# Editing an antibody Fv against the B5 domain of phenylalanine–tRNA ligase

The target was the B5 domain of the phenylalanine–tRNA ligase beta subunit from Anaplasma marginale.

Target sequence: SEGRVISFNPDSVGVIGSVEIEREEILRILTALGFDVNADKDRQWEVSVPSWRLADVRSSFDVVEEVLRMHGYDKVQE

Starting Fv, numbered sequentially along each chain: VH: EVQLVESGGGLIQPGGSLRLSCAASGFTFSSDTMSWVRQAPGKGLEWVSVIFYRGSTNYADSVKGRFTISRDNSKNTLYLQMSSLRAEDTAVYYCARDYYGTFDYWGQGTMVTVSS VL: DIQMTQSPFTLSASVGDRVTITCRASQSIYNFLNWYQQKPGKAPKLLIYAASSLQSGVPSRFSGSESGTDFTLTISSLQPEDFATYYCQQYLYDPYTFGQGTKVEIK

Co-folded model of the target and the binder:
């Protein structure tokens, strides 16, 4: 495939966002947003960027931001 | 013991092609992400390319379209096919195990010199 | 690209000295910074990951710290084998980028 794969440590979400969030919830959020996530290795996830997000999701920081945005949204909807 | 051994470097003219190899042992190569990192003589380090254990690849802009990273898991070998070589590609090329952007094991490097 | 600016470029020191090397990121990279040691003719060796975590097998005289976008590698008591060039590297943004290096020389 010609898509982009990002090496992603789910612990980064807690570091950057200063939040407690379960790895299972991170996986759920990314999957719901259309990312294909290989989480076979605890701290070395492979996050495949869907074609319509290639312009704005380029690094692990961008993946973290996507999780944090949706986490905040989900909290409001609860 | 983790070992990475690069080979295939040499002197090549601009516009030429060269294939580097990196023989891996002491770890489950097929399960690990691998990168090439280069260092021009007397200069610092520059990441070149990554190949994920599932086969996806990415490249630095300076080499995109000219270099191709690949792996053969049956031979525990990482490759870098370089084409359209330029003087600025002159460097020692290291293969490295890539743990989430942290390069925890490195080979000894192989020198590529691009000169008329 | 994230620029990593190391200082000093060269540092002269004696065995037993406390040595500090700094690295500044051009924007916040949180703790996503590695330190490497490279001796002449050899490959780099990972010393510190996640800004302050010591890699297995690395002597405890090496330590890392961060303050904002400034990162420091400290060698508490310099040993003869520590004369080398040290590089920082960020891994939060694509592409991964390295500092230009700090050479620690014998005084």
């Amino acid at each position: 495939s010609e898509g982009r794969v990002i090496s992603f440590n789910p612990d980064s979400v807690g570091v950057i966002g200063s939040v407690e969030i379960e790895r299972e919830e991170i996986l759920r959020i990314l999957t719901a947003l259309g990312f294909d996530v290989n989480a076979d290795k605890d701290r070395q996830w492979e996050v495949s960027v869907p074609s319509w997000r290639l312009a704005d999701v380029r690094s692990s920081f961008d993946v973290v931001e996507e999780v944090l945005r949706m986490h905040g949204y989900d909290k409001v909807q609860e | 013991e983790v070992q990475l051994v690069e080979s295939g470097g040499g002197l090549i003219q601009p516009g030429g092609s060269l294939r580097l190899s990196c023989a891996a042992s002491g770890f489950t190569f097929s399960s690990d992400t691998m990168s090439w990192v280069r260092q021009a003589p007397g200069k610092g380090l520059e990441w070149v390319s990554v190949i994920f254990y599932r086969g996806s690849t990415n490249y630095a802009d300076s080499v995109k379209g000219r270099f191709t990273i690949s792996r053969d898991n049956s031979k525990n070998t990482l490759y870098l096919q370089m084409s359209s070589l330029r003087a600025e590609d002159t460097a020692v090329y290291y293969c490295a195990r890539d743990y989430y952007g942290t390069f925890d094991y490195w080979g000894q490097g192989t020198m590529v010199t691009v000169s008329s | 690209d994230i620029q990593m600016t190391q200082s000093p470029f060269t540092l002269s020191a004696s065995v037993g000295d406390r040595v500090t090397i700094t690295c500044r990121a051009s924007q916040s990279i949180y703790n996503f910074l590695n330190w490497y040691q490279q001796k002449p003719g050899k490959a780099p060796k990972l010393l510190i990951y996640a800004a302050s975590s010591l890699q297995s097998g690395v002597p405890s005289r090496f330590s890392g710290s961060e303050s904002g976008t400034d990162f420091t590698l400290t060698i508490s008591s310099l040993q003869p084998e520590d004369f080398a060039t040290y590089y920082c590297q960020q891994y939060l943004y694509d592409p991964y980028t390295f500092g230009q290096g700090t050479k620690v020389e014998i005084k």

All structures and outcomes here were predicted by computer, and none was checked by experiment.

## Round 1: heavy-chain F52W + light-chain Y93S

With heavy-chain F52W + light-chain Y93S in place, the binder was predicted to fall far behind the parent sequence, here the starting Fv. F52 had rested against target V5, I6, S7 and E46, and Y93 against target F61. The variant could not be placed reliably, so crowding by tryptophan and loss of the tyrosine ring were only possible explanations.

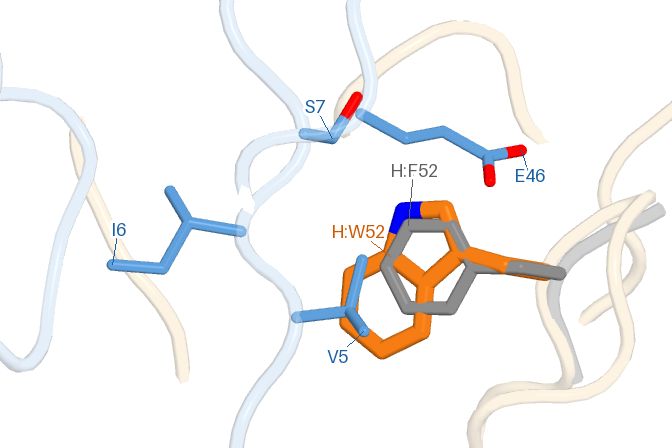
Heavy-chain F52W overlaid on the parent pose, with the old side chain gray, the new one orange, and target V5, I6, S7 and E46 blue. In every panel, a dashed line is a polar contact in that particular model; the discussion ignores those that don't recur across predictions.

## Round 2: heavy-chain S56L + light-chain L92I

Applying heavy-chain S56L + light-chain L92I lowered predicted binding. L56 met target V5 as serine had. I92 kept target I16, F61 and the backbone hydrogen bond to S60, adding packing with S60 and a backbone hydrogen bond with F61. Heavy-chain T33 also gained a hydrogen bond to target Q44, so the contacts did not explain the decline.

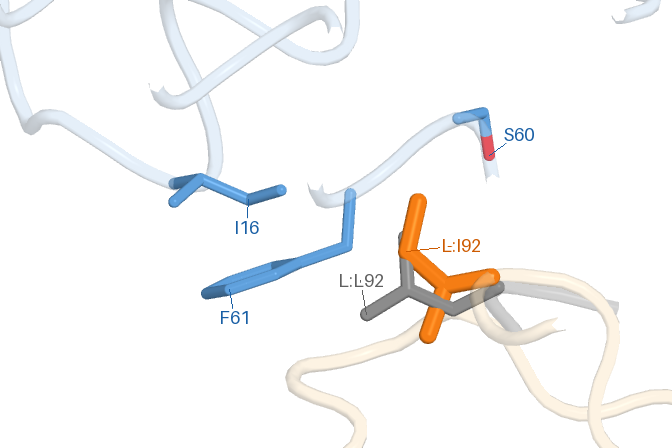
Light-chain L92I beside target I16, S60 and F61.

## Round 3: heavy-chain D32E + Y100L

Heavy-chain D32E + Y100L was evaluated, and the prediction was favorable. In CDR-H3, leucine kept tyrosine's contacts with target S7 and F8 and added N9 and Q44, perhaps fitting better than a flat ring. E32 lost aspartate's salt bridge to target K41, while new ones joined heavy-chain R54 to target E46 and light-chain D94 to target R58. Neither edit could be credited alone, and both entered the parent sequence.

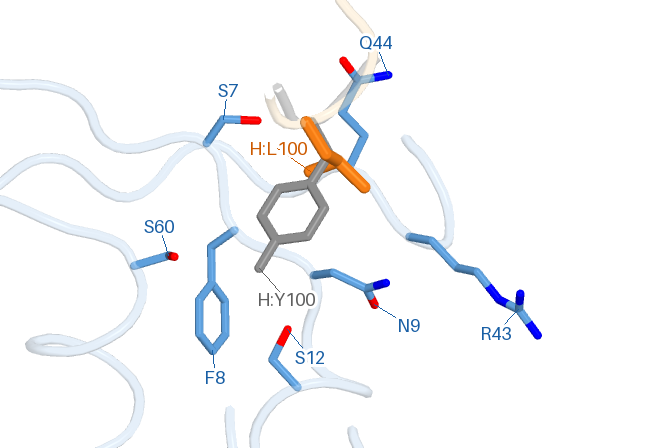
Heavy-chain Y100L near target S7, F8, N9 and Q44.

## Round 4: heavy-chain F52I + light-chain D94T

When heavy-chain F52I + light-chain D94T was introduced, predicted binding weakened sharply. The edits removed a ring lying against target V5, I6, S7 and E46, and the charge paired with target R58. No dependable complex emerged to show which mattered.

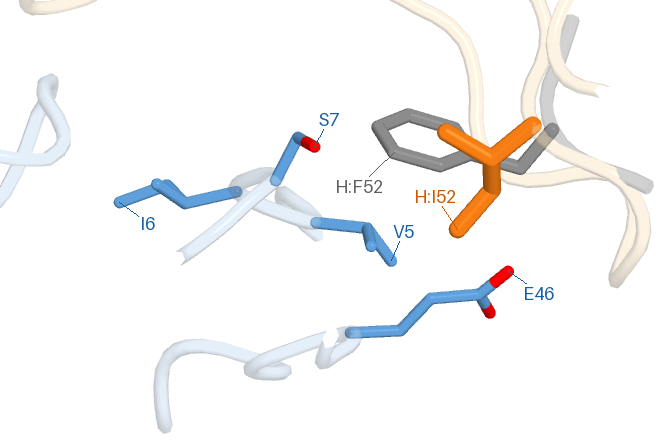
Heavy-chain F52I overlaid on the parent pose near target V5, I6, S7 and E46.

## Round 5: heavy-chain R54G + L100Q

For heavy-chain R54G + L100Q, predicted binding was down. Glycine traded arginine's packing and its salt bridges to target D40 and E46 for a backbone hydrogen bond to E46. Q100 hydrogen-bonded to the target R43 backbone but left S7 and F8. Other contacts shifted too, and the new hydrogen bonds apparently could not repay the lost charge pairing and packing.

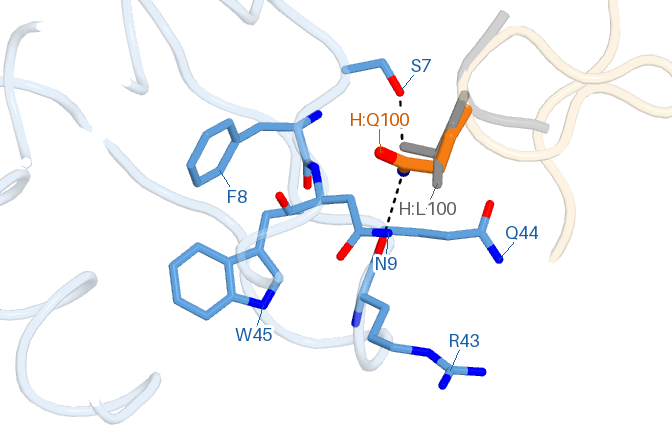
Heavy-chain L100Q near target S7, F8, N9, R43 and Q44.

## Round 6: heavy-chain F52M + light-chain F32L

With heavy-chain F52M + light-chain F32L, the binder was predicted to badly underperform the parent sequence. Two rings became aliphatic: F52 on the target strands and F32 against helical target residues S12 and I16. Without a trustworthy structure, the loss could not be assigned to either.

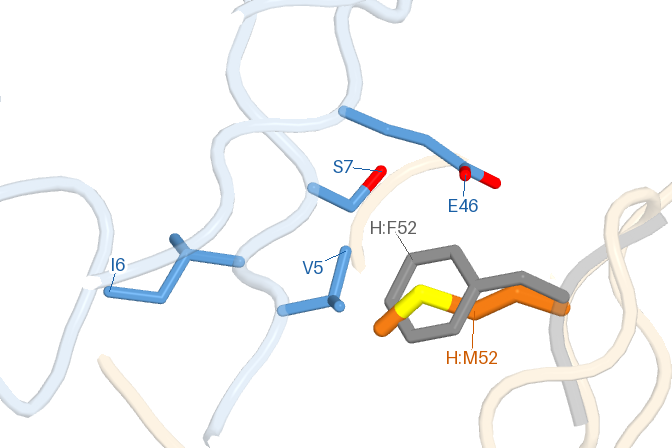
Heavy-chain F52M beside target V5, I6, S7 and E46.

## Round 7: heavy-chain Y99Q

Applying heavy-chain Y99Q alone sent predicted binding far down. Tyrosine had lain against target Q44, whereas glutamine hardly reached it. The broad ring probably supplied packing, or support for CDR-H3, that a flexible polar side chain could not.

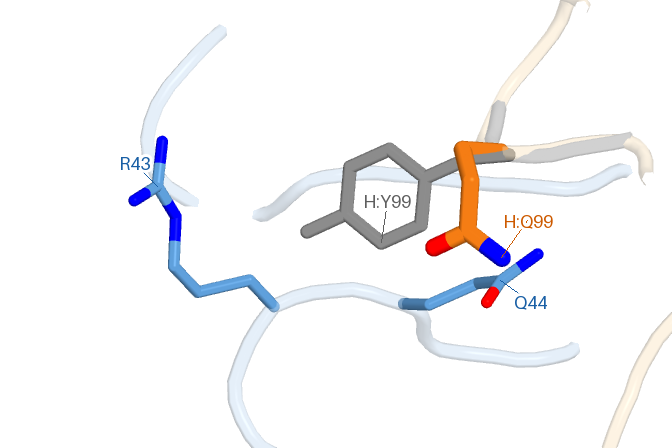
Heavy-chain Y99Q near target R43 and Q44.

## Round 8: heavy-chain Y99W + light-chain L92K

Heavy-chain Y99W + light-chain L92K drew a strongly unfavorable prediction, with no reliable binding geometry. Lysine may have put a charge where leucine had met the nonpolar target residues I16 and F61, or tryptophan may have been too bulky beside target Q44.

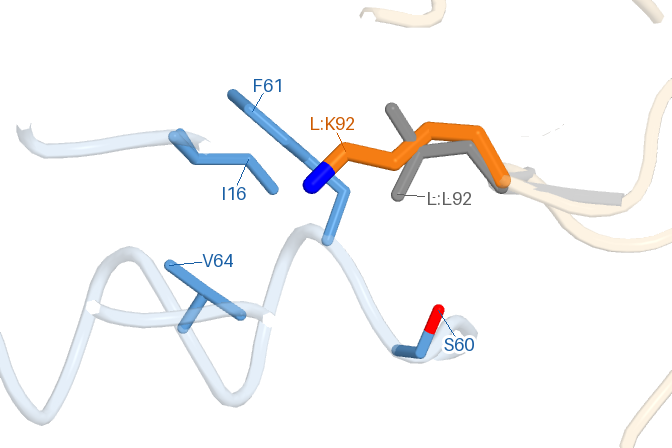
Light-chain L92K overlaid on the parent pose near target I16, S60, F61 and V64.

## Round 9: light-chain Y30N + Y93M

When light-chain Y30N + Y93M went into the parent sequence, predicted binding was greatly weakened. Both tyrosines had touched target F61, and Y30 also touched target I16. Stripping aromatic cover from that patch was a plausible cause, though the variant's placement was uncertain.

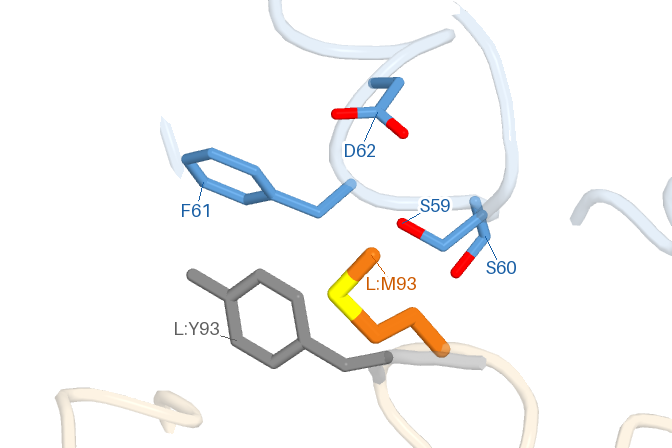
Light-chain Y93M overlaid on the parent pose near target S59, S60, F61 and D62.

## Round 10: heavy-chain R54N + light-chain F32T

For heavy-chain R54N + light-chain F32T, computed binding was far down. Asparagine lacked arginine's charge for target D40 and E46, and threonine offered less surface than phenylalanine to target S12 and I16. Either could have hurt, but the modelled complex was too uncertain to tell.

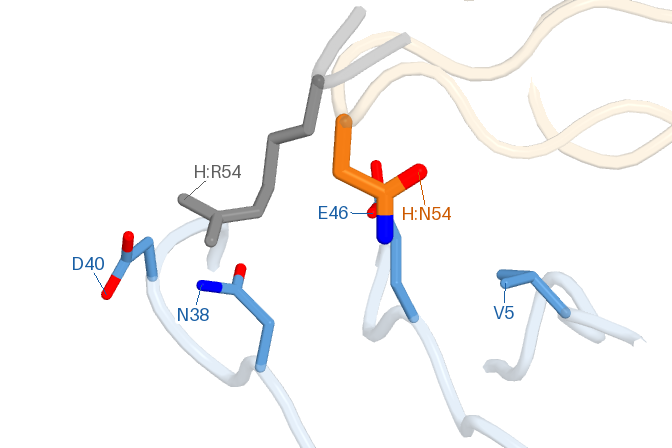
Heavy-chain R54N overlaid on the parent pose near target V5, N38, D40 and E46.

## Round 11: heavy-chain S56R + light-chain Y30F

With heavy-chain S56R + light-chain Y30F in place, the binder trailed the parent sequence by a wide predicted margin. R56 still met target V5. F30 kept target I16 but lost F61, and light-chain L92 lost target I16. That suggested looser hydrophobic packing, although arginine's bulk and charge could also have contributed.

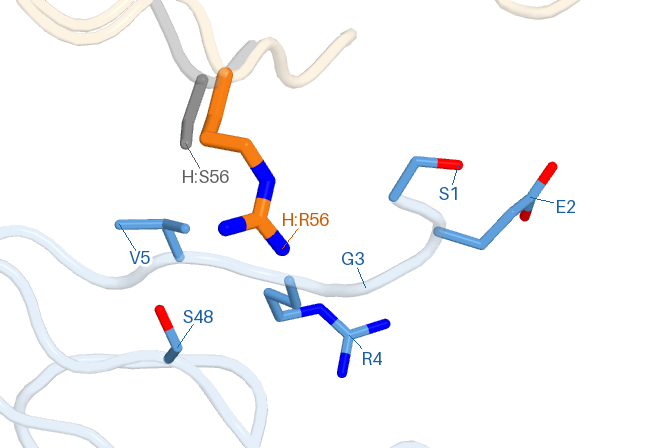
Heavy-chain S56R near target E2, R4, V5 and S48.

## Round 12: heavy-chain T33I

With heavy-chain T33I applied, predicted binding stayed about flat. Isoleucine packed against target Q44, which threonine had only grazed, and heavy-chain L100 gained a backbone hydrogen bond to it. The salt bridge from light-chain D94 to target R58 disappeared, possibly offsetting those gains. The edit was not kept.

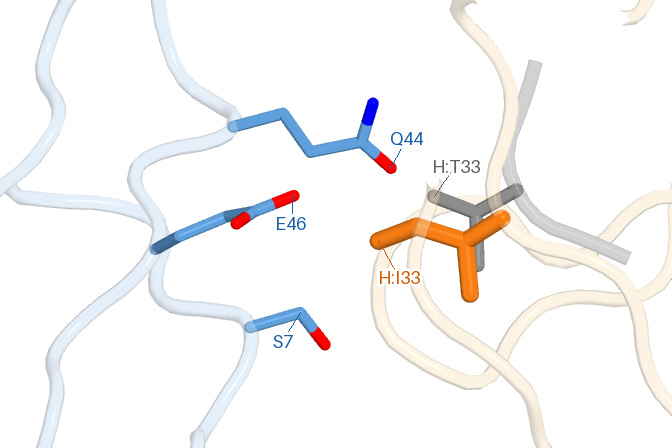
Heavy-chain T33I beside target S7, Q44 and E46.

## Round 13: light-chain Y93M

Light-chain Y93M was evaluated alone, and the prediction was strongly unfavorable. Replacing the tyrosine against target F61 was enough to leave no credible complex, even without round 9's Y30N. Methionine is hydrophobic too, so the position probably needed something more specific, such as the ring's shape.

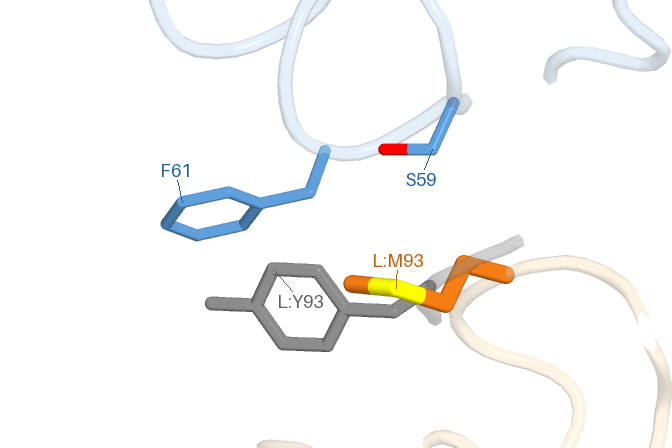
Light-chain Y93M beside target S59 and F61.

## Round 14: heavy-chain F52L

When heavy-chain F52L was introduced, predicted binding improved, and the edit joined the parent sequence. Leucine kept target V5, S7 and E46 while giving up I6, so the gain may have reflected an easier fit against the strands. A ring was evidently unnecessary here, which the earlier paired edits at this position could not have revealed.

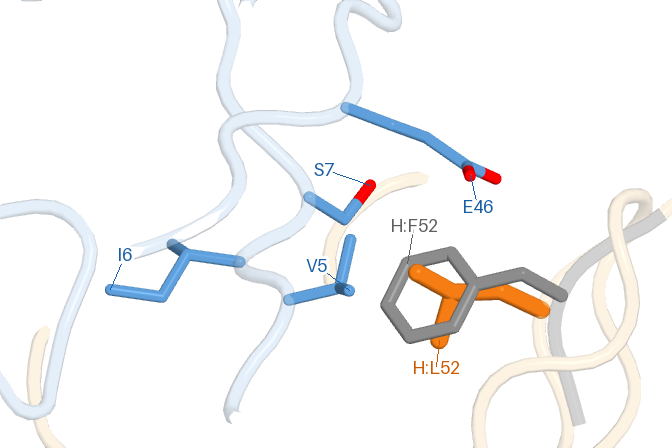
Heavy-chain F52L beside target V5, I6, S7 and E46.

## Round 15: heavy-chain S31I + light-chain Y93E

For heavy-chain S31I + light-chain Y93E, predicted binding was sharply down, with no convincing pose. S31 had held target K41 through its backbone, which isoleucine could in principle also do. Given round 13, swapping the ring beside target F61 for a charge was the likelier cause.

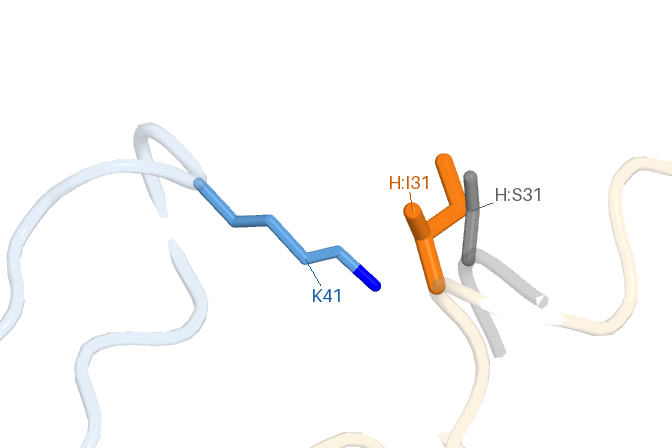
Heavy-chain S31I beside target K41.

## Round 16: heavy-chain S31D + light-chain Y91N

With heavy-chain S31D + light-chain Y91N, the binder was predicted to outperform the parent sequence, and both edits were carried forward. D31 kept the backbone hydrogen bond to target K41, and N91, like tyrosine, only brushed target S60. These contacts did not explain the gain. Attraction between aspartate and K41 was possible, but neither edit was tried alone.

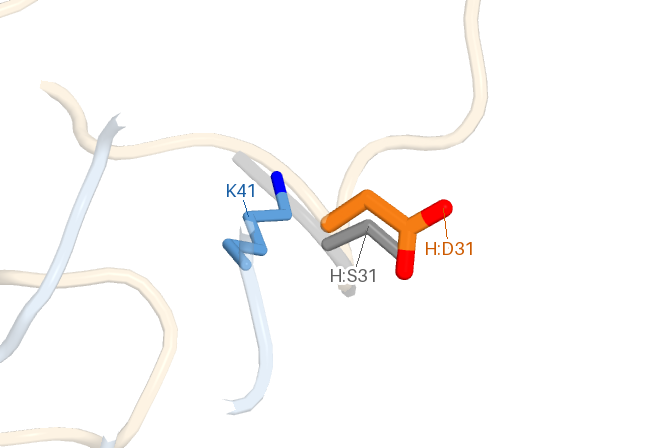
Heavy-chain S31D beside target K41.

## Round 17: light-chain D94M

Applying light-chain D94M cut predicted binding steeply and left the complex unresolved. Aspartate had paired with target R58 and rested against S59. Since round 12 lost that salt bridge with little net change, methionine's bulk or nonpolar character may have mattered alongside the missing charge.

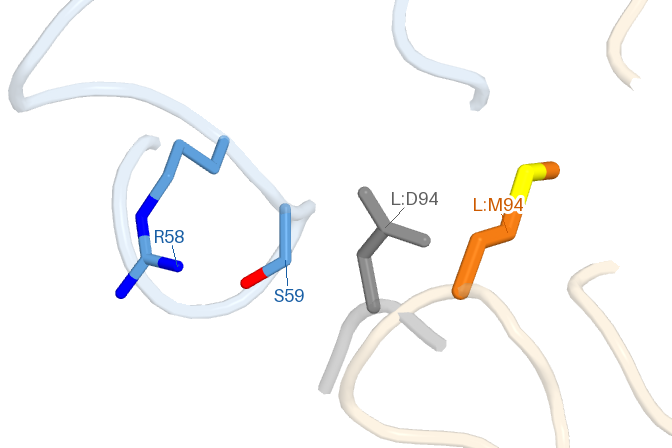
Light-chain D94M beside target R58 and S59.

## Round 18: heavy-chain L52I + Y99S

Heavy-chain L52I + Y99S received a strongly unfavorable prediction. Isoleucine kept leucine's contacts with target V5 and E46, while S99 lost target Q44 and found no stable partner. A new hydrogen bond from heavy-chain T33 to Q44 did not compensate. Round 7 pointed toward the missing tyrosine, without clearing isoleucine.

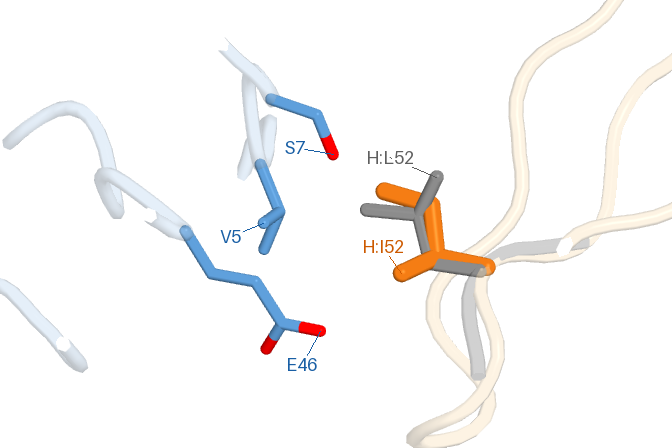
Heavy-chain L52I beside target V5, S7 and E46.

## The final design and what this target wants

The best design came from round 16 and carried heavy-chain S31D + D32E + F52L + Y100L with light-chain Y91N. It was predicted to bind far better than the start, with a confidently modelled interface.

Final sequence: VH: EVQLVESGGGLIQPGGSLRLSCAASGFTFSDETMSWVRQAPGKGLEWVSVILYRGSTNYADSVKGRFTISRDNSKNTLYLQMSSLRAEDTAVYYCARDYLGTFDYWGQGTMVTVSS VL: DIQMTQSPFTLSASVGDRVTITCRASQSIYNFLNWYQQKPGKAPKLLIYAASSLQSGVPSRFSGSESGTDFTLTISSLQPEDFATYYCQQNLYDPYTFGQGTKVEIK

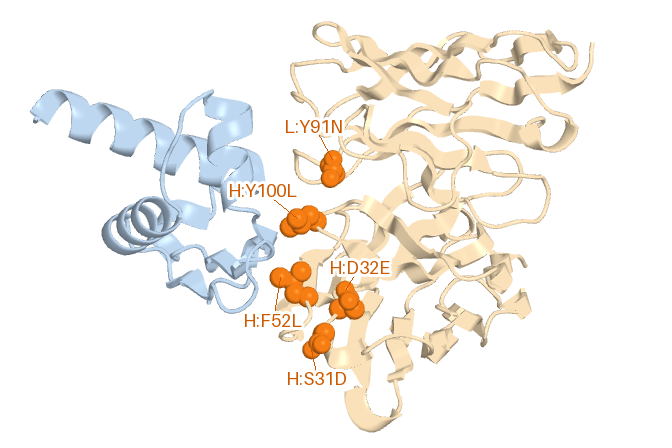
The final complex, with the target pale blue, the binder pale orange and side chains differing from the start as orange spheres.

On the light chain, the predictions favored aromatic and nonpolar cover for the target's helices: Y30, L92 and Y93 around target F61, and Y30 and F32 against target I16. They also favored a short acidic side chain, D94, facing target R58. Only Y93 and D94 were backed by single edits.

On the heavy chain, they favored leucine over phenylalanine at 52, against target V5 and E46, and tyrosine at 99, against target Q44. Paired edits gave weaker support for nonpolar L100 along target S7, F8 and N9, positive R54 at target E46, and acidic D31 near target K41.

The predictions argued most clearly against giving up heavy-chain Y99, light-chain Y93 or light-chain D94, and more tentatively against putting charges beside target F61. Extra contacts alone did not reliably improve predicted binding.